Q: The target is a bacterial nucleotidyltransferase family protein: MAEPGFAPERILAVLREHGVRYVLVGGFAAVIHGSPYVTTDLDVVPERSEENLRRLSEALRAMHARVWTEREPRGIRFEHDAASLARAETWNLVTDHGRLDLAFVPAGTRGYEDLVRDARRIEVLGVEVVVASLADVVRSKEAAGREKDRLVLPVLRRLLEEGGEDRRAGGPGRTHPPMEMEIR

The starting minibinder is: MKKQEEKELIQLIAVLRWIYKKRGLPDEEDRKRMDAIFNKKNPTKEDLRILLKIYHKYYPDADFSKIEKFLQ

The predicted pose of the binder on its target:
């Protein structure tokens, strides 16, 4: 049977409602920065503090998160709390609203505290989200070395090179983001 | 083992670790075996088989079929 449909705004809304501190990374973050390649999962880097993982555990419970595997894509129910979530570096999950992948220390990064420094708060599909900078999305994707990123990385690198040169040359302030959607 | 399978294996072992921590087990030797596996950086499919065999011993009516599917 098919996996639940992907509704990233619903996942993000639940995370926000529970006060979860995170940075959005991966393919959806790339789309926000102008990638033309759609994605069917949401990748987030949560802060690894006990308080935040308690909030994350409650958010995961609210959207009925289950462990996802290739052989069991509809998910395996599991018990979790702050301590148990901290014991793995990654969690591949499926929720009522689609695939959600957690990584505490994505390749090429030092985790939440590293990524949050340059992250932007923006509105996506009516939900305020915290998204990693384009430079950090590229850095993480390059370090991960995944086959699926072969088409998107050249586009992201070009966007980064154009944006970085133009914005930095313009002075201390930022121009506008390279995304299709206007950030307010 | 593929990178994705490695991630899935670690994830499933972490799920089983939570059950162990919450309920405990009566036999010291089984606890030592499980702890040794839970502390491995690079667990194997055989490690998962050992964990499941121990759990079947103490929880013969529990349904681990979705986890066992990983080993097929």
């Amino acid at each position: 049977m098919a996996e639940p449909g992907f509704a990233p705004e619903r996942i993000l809304a639940v995370l926000r409602e529970h006060g979860v501190r995170y940075v959005l990374v991966g393919g959806f973050a790339a789309v926000i920065h102008g990638s033309p390649y759609v994605t069917t999962d949401l990748d987030v880097v949560p802060e690894r503090s006990e308080e935040n993982l308690r909030r994350l555990s409650e958010a995961l419970r609210a959207m009925h998160a289950r462990v996802w595997t290739e052989r069991e894509p509809r998910g395996i129910r599991f018990e979790h709390d702050a301590a148990s979530l901290a014991r793995a570096e990654t969690w591949n999950l499926v929720t009522d609203h689609g695939r959600l992948d957690l990584a505490f220390v994505p390749a090429g990064t030092r985790g939440y505290e590293d990524l949050v420094r340059d992250a932007r708060r923006i509105e996506v599909l009516g939900v305020e989200v915290v998204v990693a900078s384009l430079a950090d999305v590229v850095r993480s994707k390059e370090a991960a070395g995944r086959e699926k990123d072969r088409l998107v990385l050249p586009v992201l690198r070009r966007l980064l090179e154009e944006g970085g040169e133009d914005r930095r040359a313009g002075g201390p302030g930022r121009t506008h983001p390279p995304m299709e959607m206007e950030i307010r | 083992m593929k990178k994705q399978e490695e991630k899935e294996l670690i994830q499933l072992i972490a799920v089983l670790r939570w059950i162990y921590k919450k309920r405990g087990l009566p036999d010291e030797e089984d606890r030592k075996r499980m702890d040794a596996i839970f502390n491995k950086k690079n667990p194997t499919k055989e490690d998962l088989r050992i964990l499941l065999k121990i759990y079947h011993k103490y929880y013969p009516d529990a349904d681990f079929s979705k986890i066992e599917k990983f080993l097929q």

A: Every structure here is computed, and every effect on binding is a prediction drawn from those structures, not a measurement.

Q: What happens in the first trial, which swaps the binder's glutamate 8 to arginine?

A: The variant is expected to be a much weaker binder. Glu8, in helix 1, rests against the target's Thr69 and hydrogen-bonds to the backbone of Glu70, despite their shared negative charge. A positive side chain might seem a natural fit, but the variant has no reliable modelled placement, so its contacts are unknown.

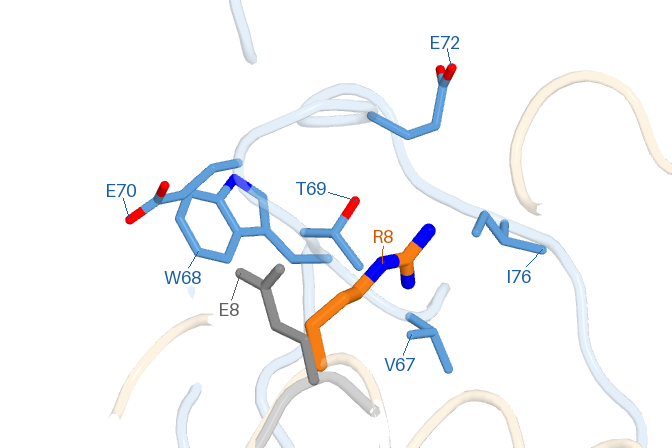
Glutamate 8 to arginine, overlaid on the earlier pose, with the old side chain gray, the new one orange and target residues including Thr69 and Glu70 blue. Throughout, dashed lines are the polar contacts of just the one model drawn; only those that persist from model to model count as bonds in the text.

Q: What about glutamine 11 to isoleucine, in the same helix?

A: A much weaker binder is expected. Gln11 lies against the target's Val67, Trp91 and Asn92 and hydrogen-bonds to the Asn92 backbone. Isoleucine's side chain cannot make that bond, which may matter, though this variant cannot be placed with confidence either.

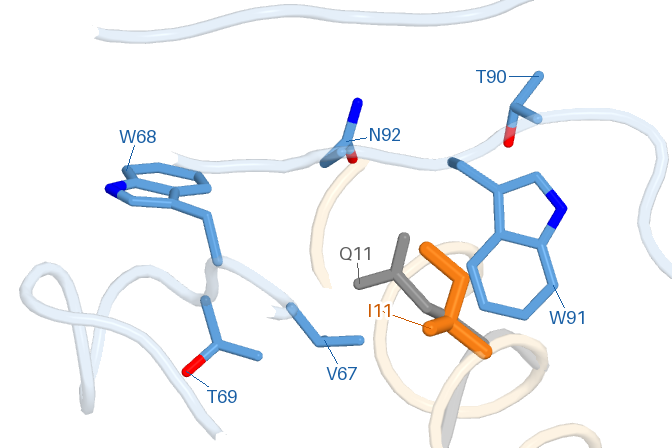
Glutamine 11 to isoleucine, overlaid on the earlier pose beside target Val67, Trp91 and Asn92.

Q: And lysine 7 to asparagine together with tryptophan 18 to glycine?

A: This pair is expected to make a much stronger binder, which becomes the parent sequence. Position 7 only grazes the target before and after. Trp18 lies against the target's Glu79 and Ser84; with glycine there, the binder's Lys22 gains a salt bridge to Glu79. Removing the bulky ring may let helix 1 settle differently, but neither swap can be credited alone.

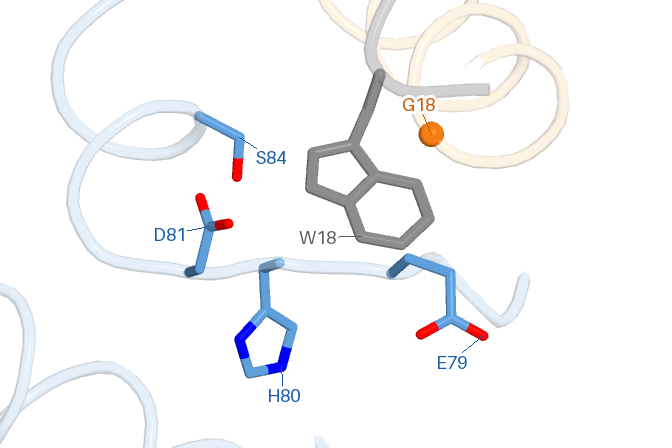
Tryptophan 18 to glycine, with target Glu79 and Ser84.

Q: How does valine 15 to leucine fare?

A: It is expected to be a far weaker binder than the new parent sequence. Val15, in helix 1, meets the target's hydrophobic Val67 and Phe78. Leucine may be too long for that spot, although no trustworthy pose confirms it.

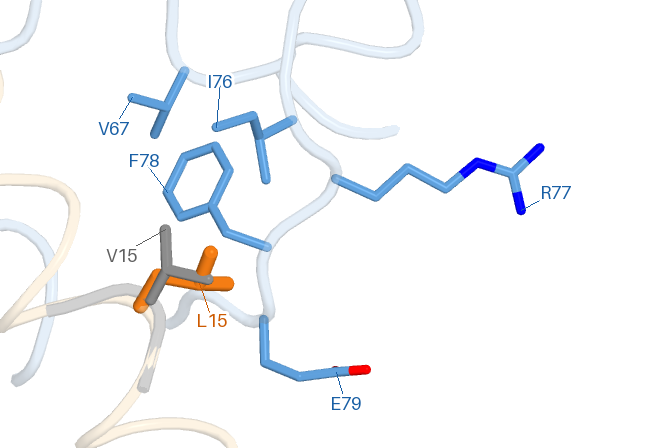
Valine 15 to leucine, overlaid on the earlier pose near target Val67 and Phe78.

Q: What does phenylalanine 70 to isoleucine do in the binder's helix 4?

A: The prediction is a much weaker binder. Phe70 only brushes the target's Arg71, whereas isoleucine contacts Thr69 and Arg71 and hydrogen-bonds to the latter through its backbone. Elsewhere, the binder's Glu8 loses its bond to the target's Glu70 backbone, so the local gain may come at helix 1's expense.

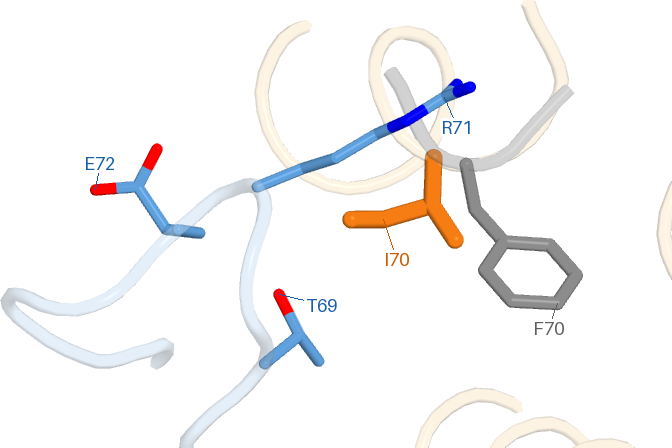
Phenylalanine 70 to isoleucine, with target Thr69 and Arg71.

Q: Suppose a trial combines alanine 14 to methionine with leucine 71 to glutamate?

A: Expect a much weaker binder. Ala14, in helix 1, sits against the target's Trp91, and methionine also reaches Ser84 and Arg87, while the binder's Arg17 stops leaning on Arg87. In helix 4, glutamate gives up leucine's faint touch on the target's Arg71. Either swap could be responsible.

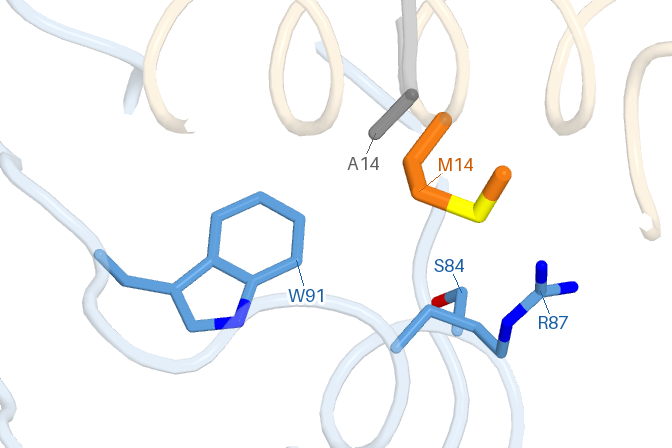
Alanine 14 to methionine, with target Ser84, Arg87 and Trp91.

Q: What about arginine 17 to tryptophan?

A: This is expected to be a stronger binder, and the swap is kept. Arg17, in helix 1, holds a positive charge against the target's likewise positive Arg87. Tryptophan keeps that contact and also covers Ala83 and Ser84. It probably helps by removing repulsion and laying a broad ring on this target helix.

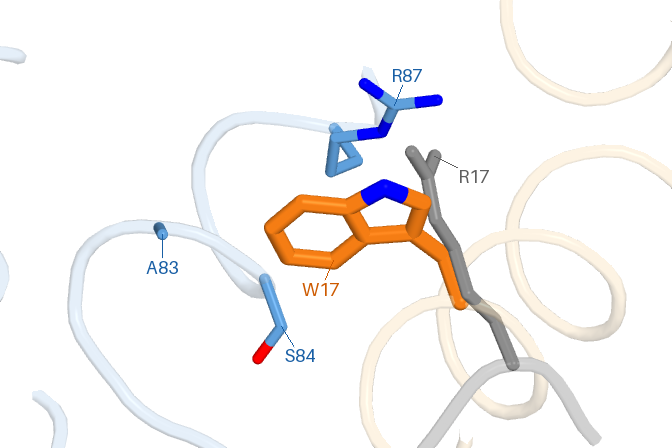
Arginine 17 to tryptophan, with target Ala83, Ser84 and Arg87.

Q: And alanine 62 to isoleucine, in a binder loop?

A: A stronger binder is expected, so Ile62 joins the parent sequence. Neither residue makes lasting contact with the target, and the contacts do not explain the gain.

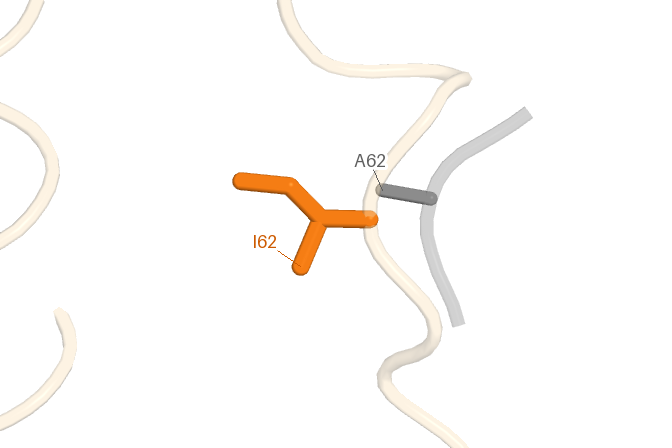
Alanine 62 to isoleucine, with no target residue near enough to draw.

Q: What comes of glutamate 8 to asparagine?

A: The result is expected to be a stronger binder and is carried forward. Asn8 stays against the target's Thr69 but hydrogen-bonds to the backbone of Trp68 instead of Glu70. The binder's Gln11 shifts too, trading contacts with the target's Val67 and Trp68 for hydrogen bonds to Thr90. A compact, neutral amide plausibly preserves polar bonding without repelling Glu70.

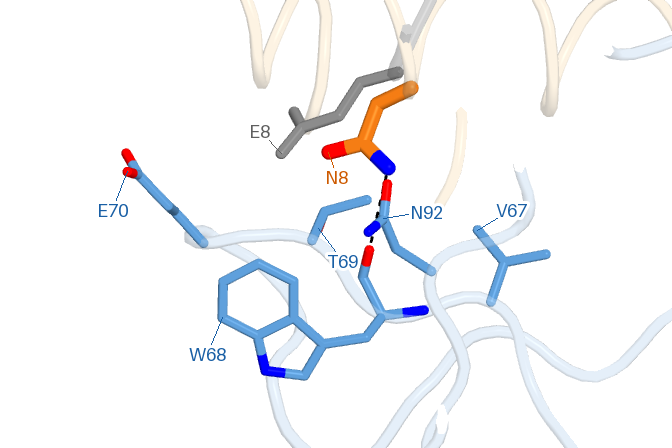
Glutamate 8 to asparagine, with target Trp68, Thr69 and Glu70.

Q: How about alanine 14 to isoleucine plus tryptophan 17 to glutamine?

A: Together they are expected to give a far weaker binder. Ile14 keeps alanine's contacts with the target's Arg87 and Trp91 and adds Ala88, which the binder's Ile10 no longer touches. Gln17 hydrogen-bonds to Arg87 but lacks tryptophan's coverage of that helix. This trial cannot separate the two effects.

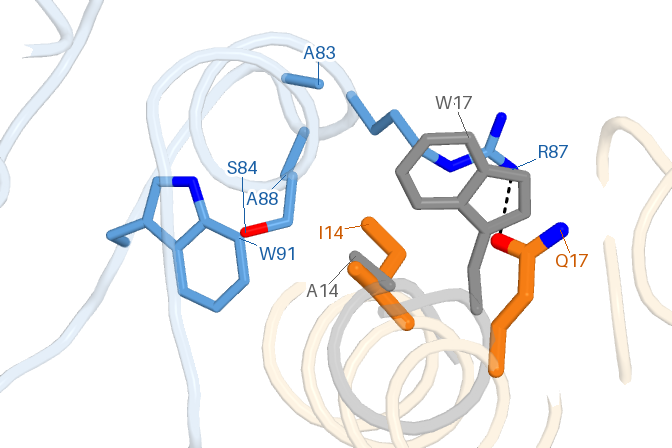
Alanine 14 to isoleucine and tryptophan 17 to glutamine, with target Ala83, Arg87, Ala88 and Trp91.

Q: And alanine 14 to valine by itself?

A: That is also expected to be a much weaker binder. Valine adds the target's Ser84 to the contacts with Arg87 and Trp91, but the neighbouring binder residue Val15 loses touch with Trp91. Even a small branched side chain may keep helix 1 from sitting closely.

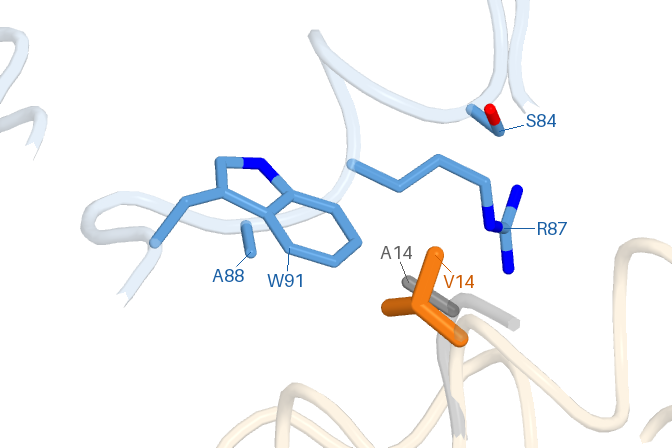
Alanine 14 to valine, with target Ser84, Arg87 and Trp91.

Q: What does lysine 66 to leucine do in helix 4?

A: Predicted binding is about the same, and the parent sequence keeps lysine. Both side chains lie against the target's Glu72 and Ile76, suggesting that lysine's hydrocarbon stretch matters more here than its charge.

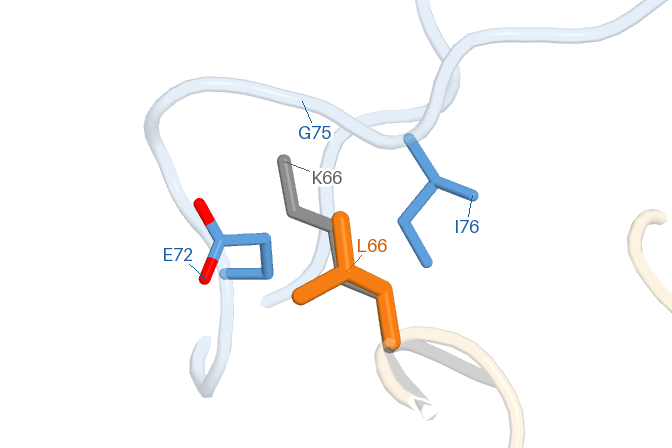
Lysine 66 to leucine, with target Glu72 and Ile76.

Q: And next door, isoleucine 67 to tyrosine?

A: This variant is expected to be a much weaker binder. Either residue contacts the target's Ile76, but with tyrosine the binder's Gln11 loses its packing and hydrogen bonds with the target's Thr90. The larger ring may shift how the whole binder sits.

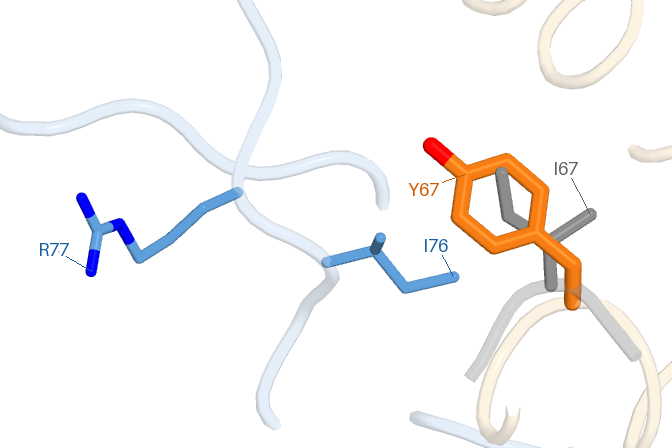
Isoleucine 67 to tyrosine, with target Ile76 and Arg77.

Q: How does lysine 66 to arginine compare?

A: A far weaker binder is expected, although the charge is unchanged. Arginine still meets the target's Glu72 and Ile76, yet the binder's Asn8 loses its bond to Trp68, and Gln11 trades Thr90 for Val67 and Trp68. Since leucine is tolerated, the broad guanidinium tip may be what disturbs the fit.

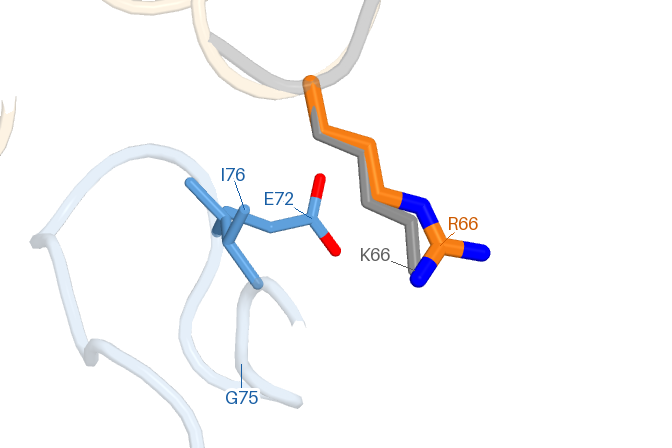
Lysine 66 to arginine, with target Glu72, Gly75 and Ile76.

Q: What about asparagine 8 to phenylalanine?

A: It is expected to be a much weaker binder. The ring touches the target's Val67, Thr69 and Ile76 but cannot replace asparagine's hydrogen bond to the Trp68 backbone. The binder's Gln4 also loses its contacts with Trp68 and Asn92. Taken with glutamate and arginine, this suggests that position 8 suits a small, uncharged polar residue.

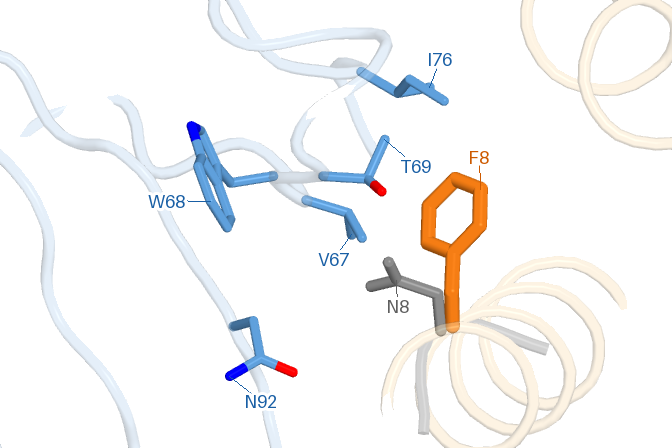
Asparagine 8 to phenylalanine, with target Val67, Trp68, Thr69 and Ile76.

Q: What happens with alanine 14 to phenylalanine and lysine 69 to tyrosine?

A: The expectation is a much weaker binder. Phe14 touches the target's Arg87, but both it and Val15 are out of contact with Trp91. In helix 4, Tyr69 retains lysine's packing against the target's Arg71 and Glu72 and its backbone bond to Arg71, but loses the Glu72 salt bridge. Both losses could contribute.

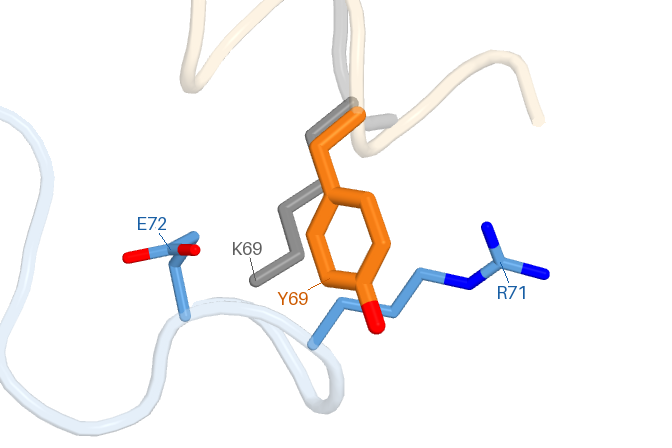
Lysine 69 to tyrosine, with target Arg71 and Glu72.

Q: And tryptophan 17 to glutamine alone?

A: By itself it is expected to produce a much weaker binder. Glutamine touches and hydrogen-bonds to the target's Arg87 but leaves Ala83 and Ser84, and the binder's Val15 again parts from Trp91. The hydrogen bond apparently cannot make up for the ring's broad surface.

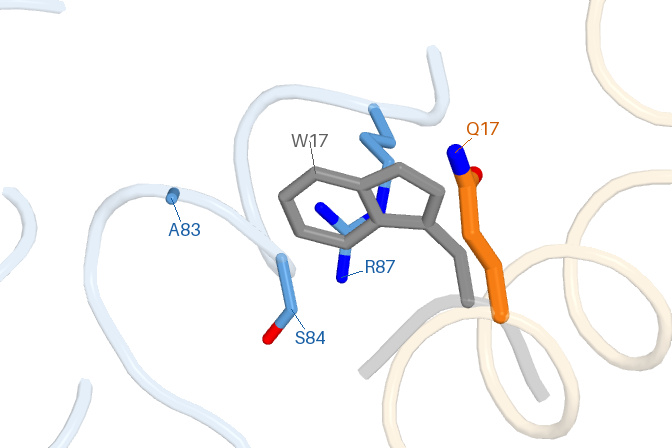
Tryptophan 17 to glutamine, with target Ala83, Ser84 and Arg87.

Q: What if tryptophan 17 to glutamine comes with phenylalanine 38 to tryptophan?

A: Against the parent sequence, this too is expected to be a much weaker binder. Gln17 behaves as before. Phe38, in helix 2, hydrogen-bonds through its backbone to the target's Arg87, which Trp38 only skims. The glutamine swap is costly enough alone, so the effect of Trp38 is unclear, beyond offering no rescue.

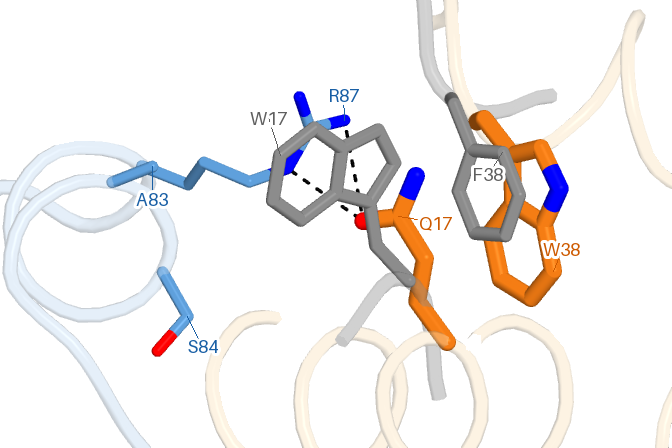
Tryptophan 17 to glutamine and phenylalanine 38 to tryptophan, with target Ala83, Ser84 and Arg87.

Q: Which variant ranks highest overall?

A: The one carrying lysine 7 to asparagine, glutamate 8 to asparagine, arginine 17 to tryptophan, tryptophan 18 to glycine and alanine 62 to isoleucine. It is expected to be a much stronger binder than the start, and its interface is modelled with confidence.

Its sequence is: MKKQEENNLIQLIAVLWGIYKKRGLPDEEDRKRMDAIFNKKNPTKEDLRILLKIYHKYYPDIDFSKIEKFLQ

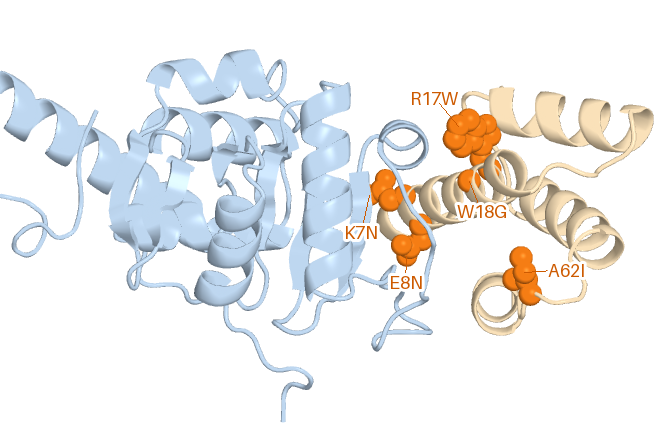
The whole final complex, with the target pale blue, the binder pale orange and side chains that differ from the start as orange spheres.

Q: So what does this target want from a binder?

A: The predictions favor a helix 1 that combines polar bonds with close packing. Neutral amides at binder positions 4, 8 and 11 hydrogen-bond to the target's Trp68, Thr90 and Asn92. Small hydrophobic residues, Ala14 and Val15, fit against the target's Trp91, while Trp17 covers its Ala83, Ser84 and Arg87. Gly18, favored only as a pair with Asn7, accompanies a salt bridge from binder Lys22 to target Glu79.

In helix 4, they favor lysine or leucine at 66 and isoleucine at 67 against the target's Ile76, with Phe70 retained and Lys69 pairing with the target's Glu72. They disfavor charge or bulk at 8, isoleucine at 11 or 70, larger residues at 14, 15 or 67, arginine or glutamine at 17, and arginine at 66. Extra contact at one position is often accompanied by losses elsewhere, so each swap is best judged across the whole interface.